Interviewer: What is the target, and where does the binder sit?

Designer: It is eukaryotic translation initiation factor 4E-1, an mRNA cap-binding protein from flowering plants. Our nanobody sits against a leucine-rich helix and a neighboring strand. The structures are modeled, so every effect on binding is a prediction, not a measurement.

Interviewer: The target sequence is: MRGPSKLTHGADFYCFKHNIEPKWEDPICANGGKWTMNFPKEKSDKSWLYTLLALIGEQFDHGDEICGAVVNIREKQERISIWTKNASNEATQVSIGRQWKEFLDYNNSIGFIIHEDAKKLDRNAKDAYTA

The starting nanobody is: DVQLVESGGGLVQAGGSLRLSCAASGFTSETFMAYWGRQAPGKGREWVSGILAIIGLIAYASSVKGRFTISRDNAKNTLYLQMNNLKPEDTALYYCARMDIDGSGPVDAYWGQGTQVTVSS

In silico complex, binder last:
């Protein structure tokens, strides 16, 4: 059996806490943002599993800040994002990003995008934080 | 309505083996994650091993890799954890958990009551 990247193209898979929709319009996530990891085609499945395990296993120090996680499967690349509640709380967001990298043994830099900034900008060049 | 029931825990000497079972009932989704976690006395919870159903992708915590094996019996809707070469550090309450992951809406995690594993030196 293969991971999500082998079963569907153009698919999104979501794991959000009860009563939180995976949309930036959701009131709980409206002032939030997301950490994003990028993967080559067909390379996100194990990282997705480890992300889910870290969330459900309550491994994040600031797990209460986390709304959920999304994996986006596209033809040329795959992306996993962790959505958070309070983008302005830099220390908390950086803690989440650093822990996420540690859990996945992810070595590349990751960026945090404030949802409101992404709405106003067409490009993803401006990260509010990096880890 | 939905239920997870663990069994198979007990007292075992170091180096021994146990097989845990988690019987699931009342669940309707075919796309889910299931996993074993544990909590030792005075410590936080940690995940041990997990599986994404349908695709069969499996992960292990580094502390148990090579010693523990997760599996499922789809016909019985039962998750297993075969634990070999047990160490006193493996002493914990072991619980299974399950979460549907295929929807566009909110998801709930479900937990069993747990089964105690005690490894004597």
């Amino acid at each position: 059996m293969r991971g999500p990247s082998k079963l569907t193209h153009g698919a999104d898979f979501y794991c959000f806490k009860h009563n939180i929709e995976p949309k930036w319009e959701d009131p709980i996530c409206a002032n939030g943002g997301k950490w994003t990891m990028n993967f080559p085609k067909e390379k996100s499945d194990k990282s997705w599993l480890y992300t889910l395990l870290a969330l459900i296993g309550e491994q994040f120090d600031h797990g209460d800040e986390i709304c959920g996680a999304v994996v986006n499967i596209r033809e040329k690349q795959e992306r996993i994002s962790i959505w958070t509640k309070n983008a302005s709380n830099e220390a908390t967001q950086v803690s989440i990003g650093r822990q996420w990298k540690e859990f996945l043994d992810y070595n590349n830099s990751i960026g945090f995008i404030i949802h409101e900034d992404a709405k106003k900008l067409d490009r993803n060049a401006k990260d509010a934080y990096t880890a | 309505d939905v239920q997870l029931v663990e069994s198979g825990g007990g007292l075992v000497q170091a180096g021994g083996s146990l097989r845990l079972s988690c019987a699931a009932s009342g669940f309707t989704s075919e796309t889910f994650m299931a996993y074993w976690g544990r909590q030792a006395p005075g410590k936080g919870r940690e995940w041990v091993s997990g599986i994404l159903a349908i695709i069969g992708l499996i992960a292990y915590a580094s502390s148990v890799k090579g010693r523990f094996t997760i599996s499922r019996d789809n016909a019985k809707n039962t998750l297993y954890l075969q634990m070999n070469n047990l160490k006193p550090e493996d002493t914990a309450l072991y619980y299974c958990a399950r979460m549907d992951i295929d929807g566009s809406g909110p998801v709930d995690a479900y937990w069993g009551q747990g089964t105690q594993v005690t490894v004597s030196s």

Numbering runs sequentially along each chain, not by an antibody scheme. What does the nanobody mutation Ile55 to Ser do?

Designer: Ile55, in CDR2, has no stable target contact. The mutant is predicted to bind about as well as the template, meaning the best design so far, which stays unchanged. Serine only grazes target Gly3.

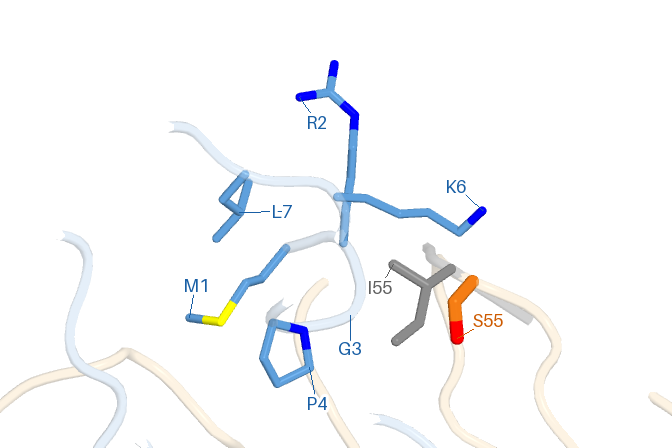
Ile55 to Ser near target Gly3 and Pro4, with the old side chain gray, the new one orange and target residues blue. These views use one predicted model apiece and draw its polar contacts as dashes; the text follows the consensus of the predictions, so the two can differ.

Interviewer: And Ile55 to Val?

Designer: Replacing the same loose isoleucine again leaves predicted binding about level, so the template stands. Valine rests against target Arg2 and Gly3, apparently to little effect.

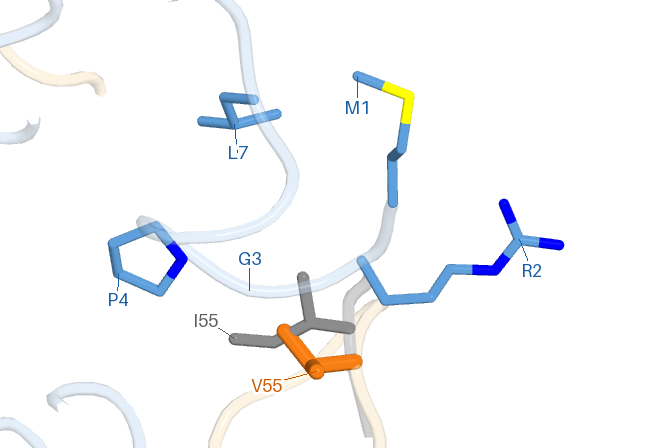
Ile55 to Val near target Arg2 and Gly3.

Interviewer: What about Leu57 to Glu?

Designer: Leu57, in CDR2, lies against target Asp45, Lys46 and Leu49. This mutant is predicted to bind far better and becomes the template. Glutamate keeps those contacts and forms a salt bridge with Lys46. An acid probably suits this charged end of the helix, despite the nearby negative Asp45. Target Gln59 also switches hydrogen-bond partners, from binder Arg45 to Trp47.

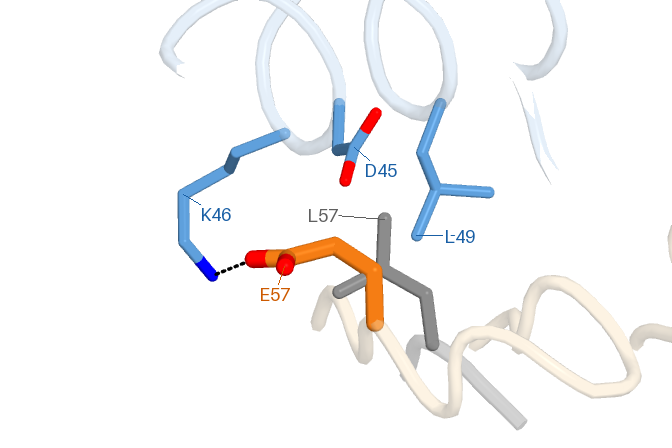
Leu57 to Glu beside target Asp45, Lys46 and Leu49.

Interviewer: Thr31 to Tyr, in CDR1?

Designer: Thr31 brushes target Phe13. Predicted binding is essentially unchanged, so threonine stays. Tyrosine reaches target Pro4, another seemingly unimportant contact near the chain's start.

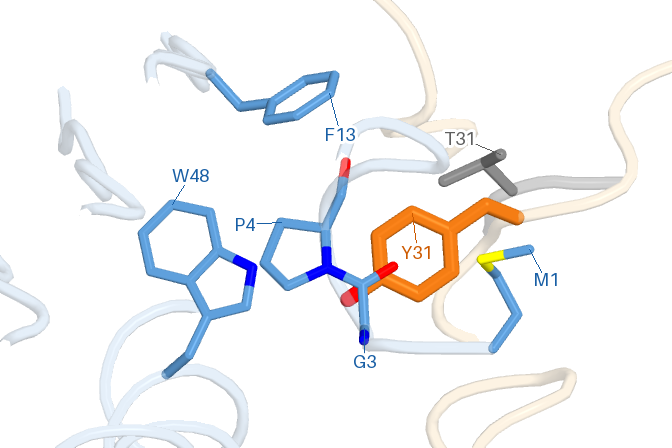
Thr31 to Tyr near target Pro4 and Phe13.

Interviewer: Suppose Glu57 to Asp, Gly103 to Ala and Ser104 to Arg come together.

Designer: Glu57 holds the salt bridge. In CDR3, Gly103 skims target Asp12, Phe13 and Tyr14, and Ser104 skims Tyr14. The mutant is predicted to bind worse and is dropped. Both new CDR3 residues remain marginal, while Asp57 loses the bridge and packing but stays near target Asp45. Binder Trp47 loses its hydrogen bond too. The shorter acid may be responsible here, but it isn't isolated.

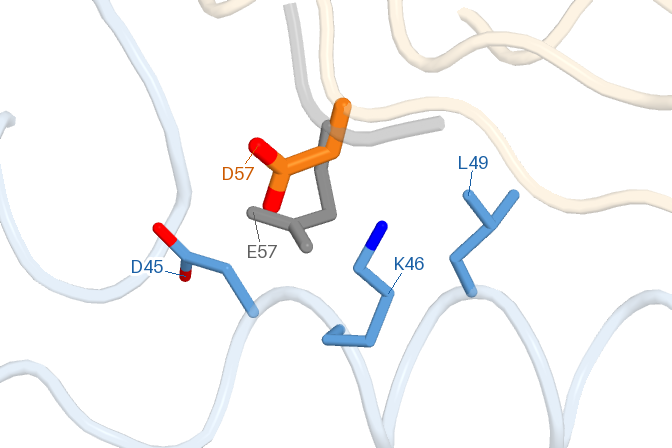
Glu57 to Asp beside target Asp45 and Lys46.

Interviewer: How about Phe32 to His, Ile55 to Ser and Pro106 to Tyr?

Designer: Phe32, in CDR1, has no lasting contact, Ile55 now lies on target Gly3, Pro4 and Asp45, and Pro106, in CDR3, grazes target Phe16. The combination is predicted to bind better and becomes the template. His32 meets target Phe13 and hydrogen-bonds to target Trp48, Ser55 touches target Asp45, and Tyr106 covers target Tyr14, Phe16 and Pro22. Binder Leu52 and Ile101 also gain contacts. The new rings plausibly suit this aromatic patch, though neither can be credited alone.

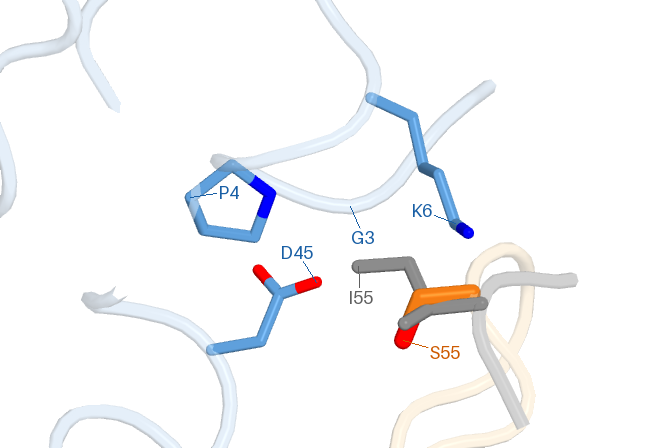
Ile55 to Ser near target Pro4 and Asp45.

Interviewer: Ile58 to His, Ala59 to Tyr and Asp102 to Glu?

Designer: In CDR2, Ile58 brushes target Leu49, and Ala59 nestles against target Leu49 and Tyr50. Asp102, in CDR3, has no steady partner. This mutant is predicted to bind far worse and is discarded. It has no reliable placement, so I can only guess that tyrosine is too bulky for alanine's space.

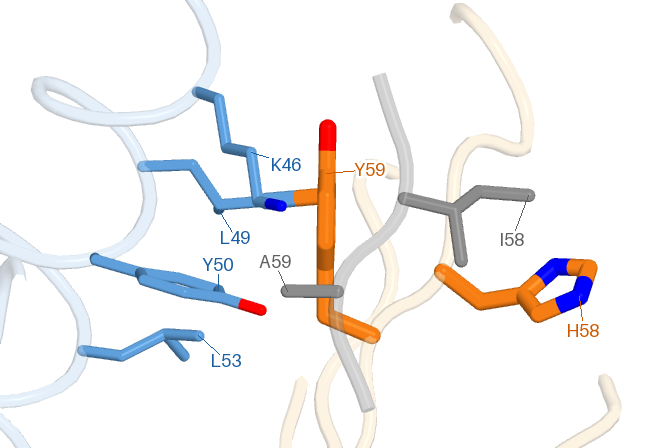
Ala59 to Tyr and Ile58 to His near target Leu49 and Tyr50.

Interviewer: What does Ser104 to Gly do?

Designer: Ser104 has no stable contact in this template. The mutant is predicted to bind worse, so serine stays. Glycine finds no partner either. Binder His32 leaves target Phe13, while Glu57 regains a salt bridge that the template had lost. These contacts don't clearly explain the result.

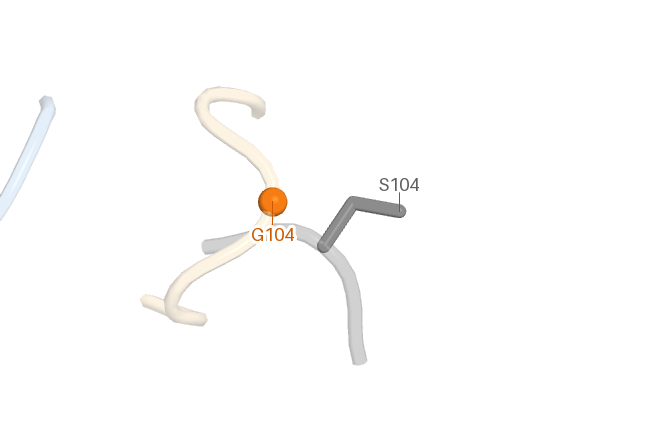
Ser104 to Gly, with no target residue close enough to draw.

Interviewer: And Met33 to Phe, Glu57 to Trp and Met99 to Tyr?

Designer: Met33, in CDR1, touches target Leu49, Leu52 and Leu53, and Glu57 touches target Lys46 and Leu49. Met99, in CDR3, meets target Cys15, Leu52 and Ile56. Predicted binding is far worse, and the template stands. No trustworthy complex emerges; perhaps the aromatic rings crowd the helix where flexible chains fit.

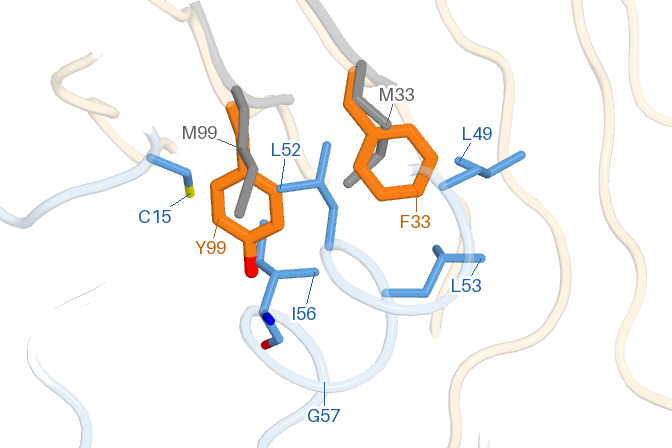
Met33 to Phe and Met99 to Tyr, laid onto the template's pose near target Leu52, Leu53 and Ile56.

Interviewer: Ile51 to Leu, Leu52 to Phe and Ile101 to Pro?

Designer: In CDR2, Ile51 grazes target Leu49, and the binder's Leu52 sits on target Asp45, Trp48 and Leu49. Ile101, in CDR3, rests on target Phe13. The mutant is predicted to bind far worse and is set aside. Leu51 remains peripheral, Phe52 adds target Pro4, and Pro101 trades Phe13 for target Met1. Proline may distort the loop, but the cause isn't isolated.

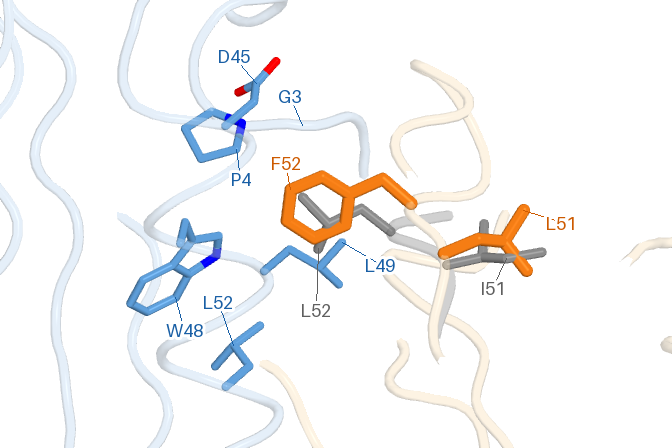
Leu52 to Phe and Ile51 to Leu near target Trp48 and Leu49.

Interviewer: What about Met33 to Leu with Ile101 to Glu?

Designer: Met33 lies on the helix's leucines, and Ile101 on target Phe13. The pair is predicted to bind about the same and isn't adopted. Leu33 keeps target Leu52 and Leu53 but loses Leu49. Glu101 still touches Phe13, perhaps through its nonpolar stem.

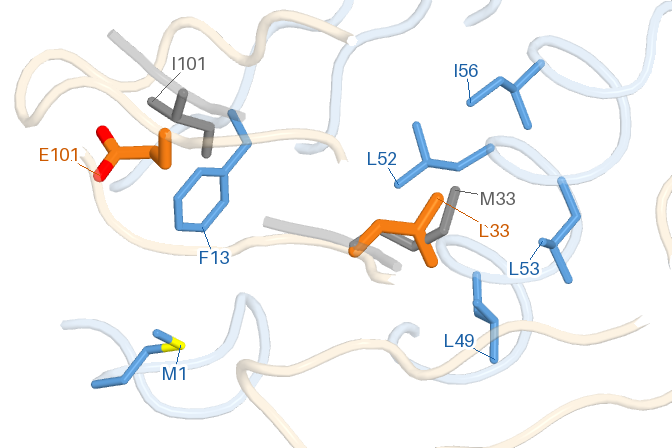
Met33 to Leu and Ile101 to Glu near target Phe13, Leu52 and Leu53.

Interviewer: And Met33 to Leu and Ile101 to Glu with Val107 to Leu?

Designer: The first two start from the same contacts, and Val107, in CDR3, touches target Cys15. This mutant is predicted to bind better, and all three mutations enter the template. Leu107 packs against target Tyr14 and Leu52 and makes a backbone-to-backbone hydrogen bond with Tyr14. Binder Tyr106 gains a hydrogen bond to target Glu21. Since the pair alone is neutral, Leu107 makes the difference here, probably by spanning strand and helix.

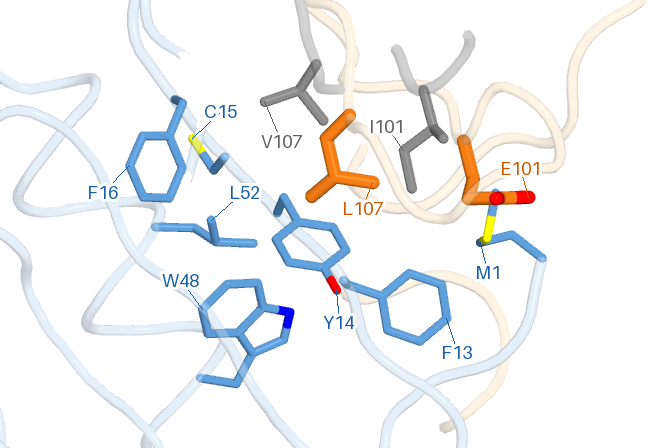
Val107 to Leu and Ile101 to Glu near target Phe13, Tyr14 and Leu52.

Interviewer: How does Ser104 to Gly fare on this template?

Designer: Ser104 now brushes target Tyr14. Predicted binding hardly moves, and serine stays. Glycine makes the same faint contact. Its effect seems to depend on the surrounding sequence.

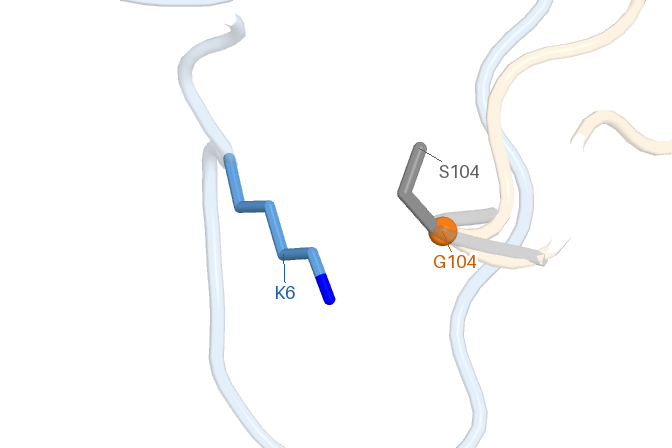
Ser104 to Gly near target Lys6.

Interviewer: Glu30 to Met, Leu33 to Thr and Glu57 to Trp?

Designer: Glu30, in CDR1, lacks a regular partner. Leu33 touches target Leu52 and Leu53, and Glu57 target Lys46 and Leu49. The mutant is predicted to bind far worse and is dropped. Its placement is uncertain. Trp57 appears in both this mutant and an earlier poor one, but polar threonine facing leucines could also hurt.

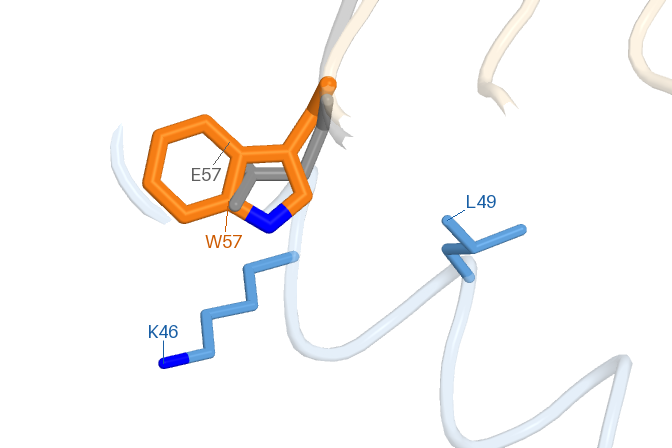
Glu57 to Trp near target Lys46 and Leu49.

Interviewer: What about Glu57 to Asp with Met99 to Leu?

Designer: Glu57 has those same contacts, and Met99 touches target Cys15, Leu52 and Ile56. Predicted to bind better, this mutant becomes the template. Asp57 touches target Lys46, still near the like-charged Asp45. Leu99 keeps target Leu52 and Ile56, and binder Tyr106 loses its hydrogen bond. The contacts don't explain the gain. Leucine may fit the helix more snugly, but the two mutations can't be separated.

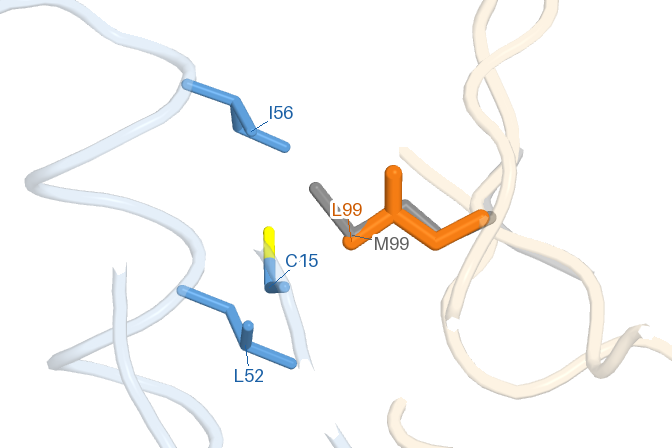
Met99 to Leu near target Cys15, Leu52 and Ile56.

Interviewer: His32 to Tyr, Ile54 to Glu and Ser55 to Thr?

Designer: His32 engages target Phe13 and Trp48, Ile54 in CDR2 has no stable contact, and Ser55 touches target Asp45. The mutant is predicted to bind worse, so the template holds. Tyr32 and Glu54 find no steady partners, Thr55 only grazes Asp45, and binder Leu52 and Leu107 lose some packing. Losing histidine's hydrogen bond plausibly contributes.

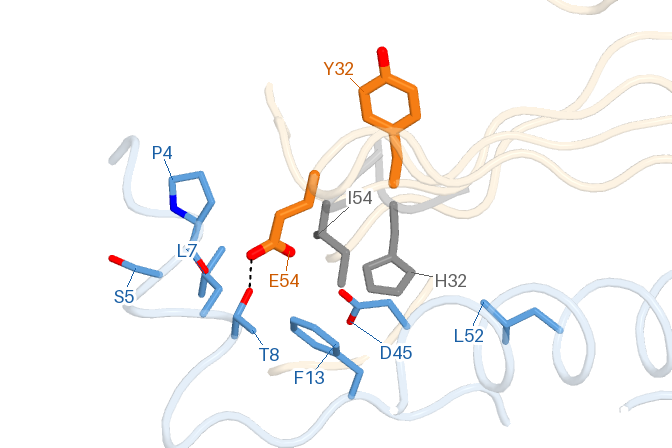
Ile54 to Glu and His32 to Tyr near target Pro4, Phe13 and Asp45.

Interviewer: Which design is best overall?

Designer: The current template, whose new residues are His32, Leu33, Ser55, Asp57, Leu99, Glu101, Tyr106 and Leu107. It is predicted to bind far better than the start, with a confidently modeled interface.

Its sequence is: DVQLVESGGGLVQAGGSLRLSCAASGFTSETHLAYWGRQAPGKGREWVSGILAISGDIAYASSVKGRFTISRDNAKNTLYLQMNNLKPEDTALYYCARLDEDGSGYLDAYWGQGTQVTVSS

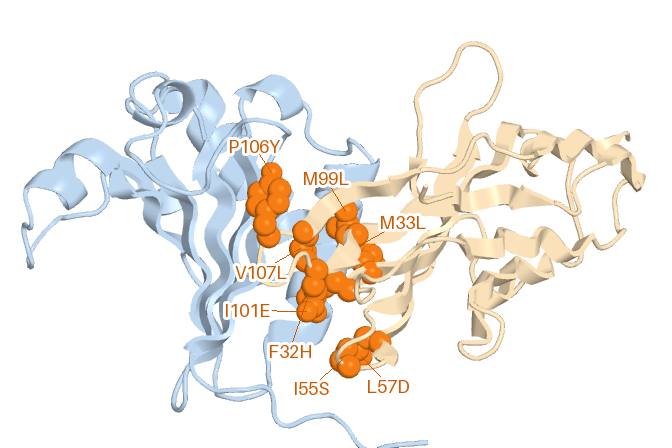
The final complex, with the target pale blue, the binder pale orange and side chains that differ from the start as orange spheres.

Interviewer: So what does this target want from a binder?

Designer: Along the helix, the predictions favor nonpolar side chains of modest size: binder Leu33, Leu52, Leu99 and little Ala59, flanked by the unchanged Tyr35 and Trp47. They favor an acid at binder position 57, beside target Lys46, with either length workable in a suitable context. Toward the strand, they favor binder Leu107 for its reach and backbone pairing, along with His32 by target Trp48 and Tyr106 on target Tyr14.

They disfavor combinations that put large aromatics at binder positions 33, 52, 57, 59 or 99, or proline at 101, though individual blame is uncertain. Extra contacts with the start of the target chain bring no evident predicted benefit.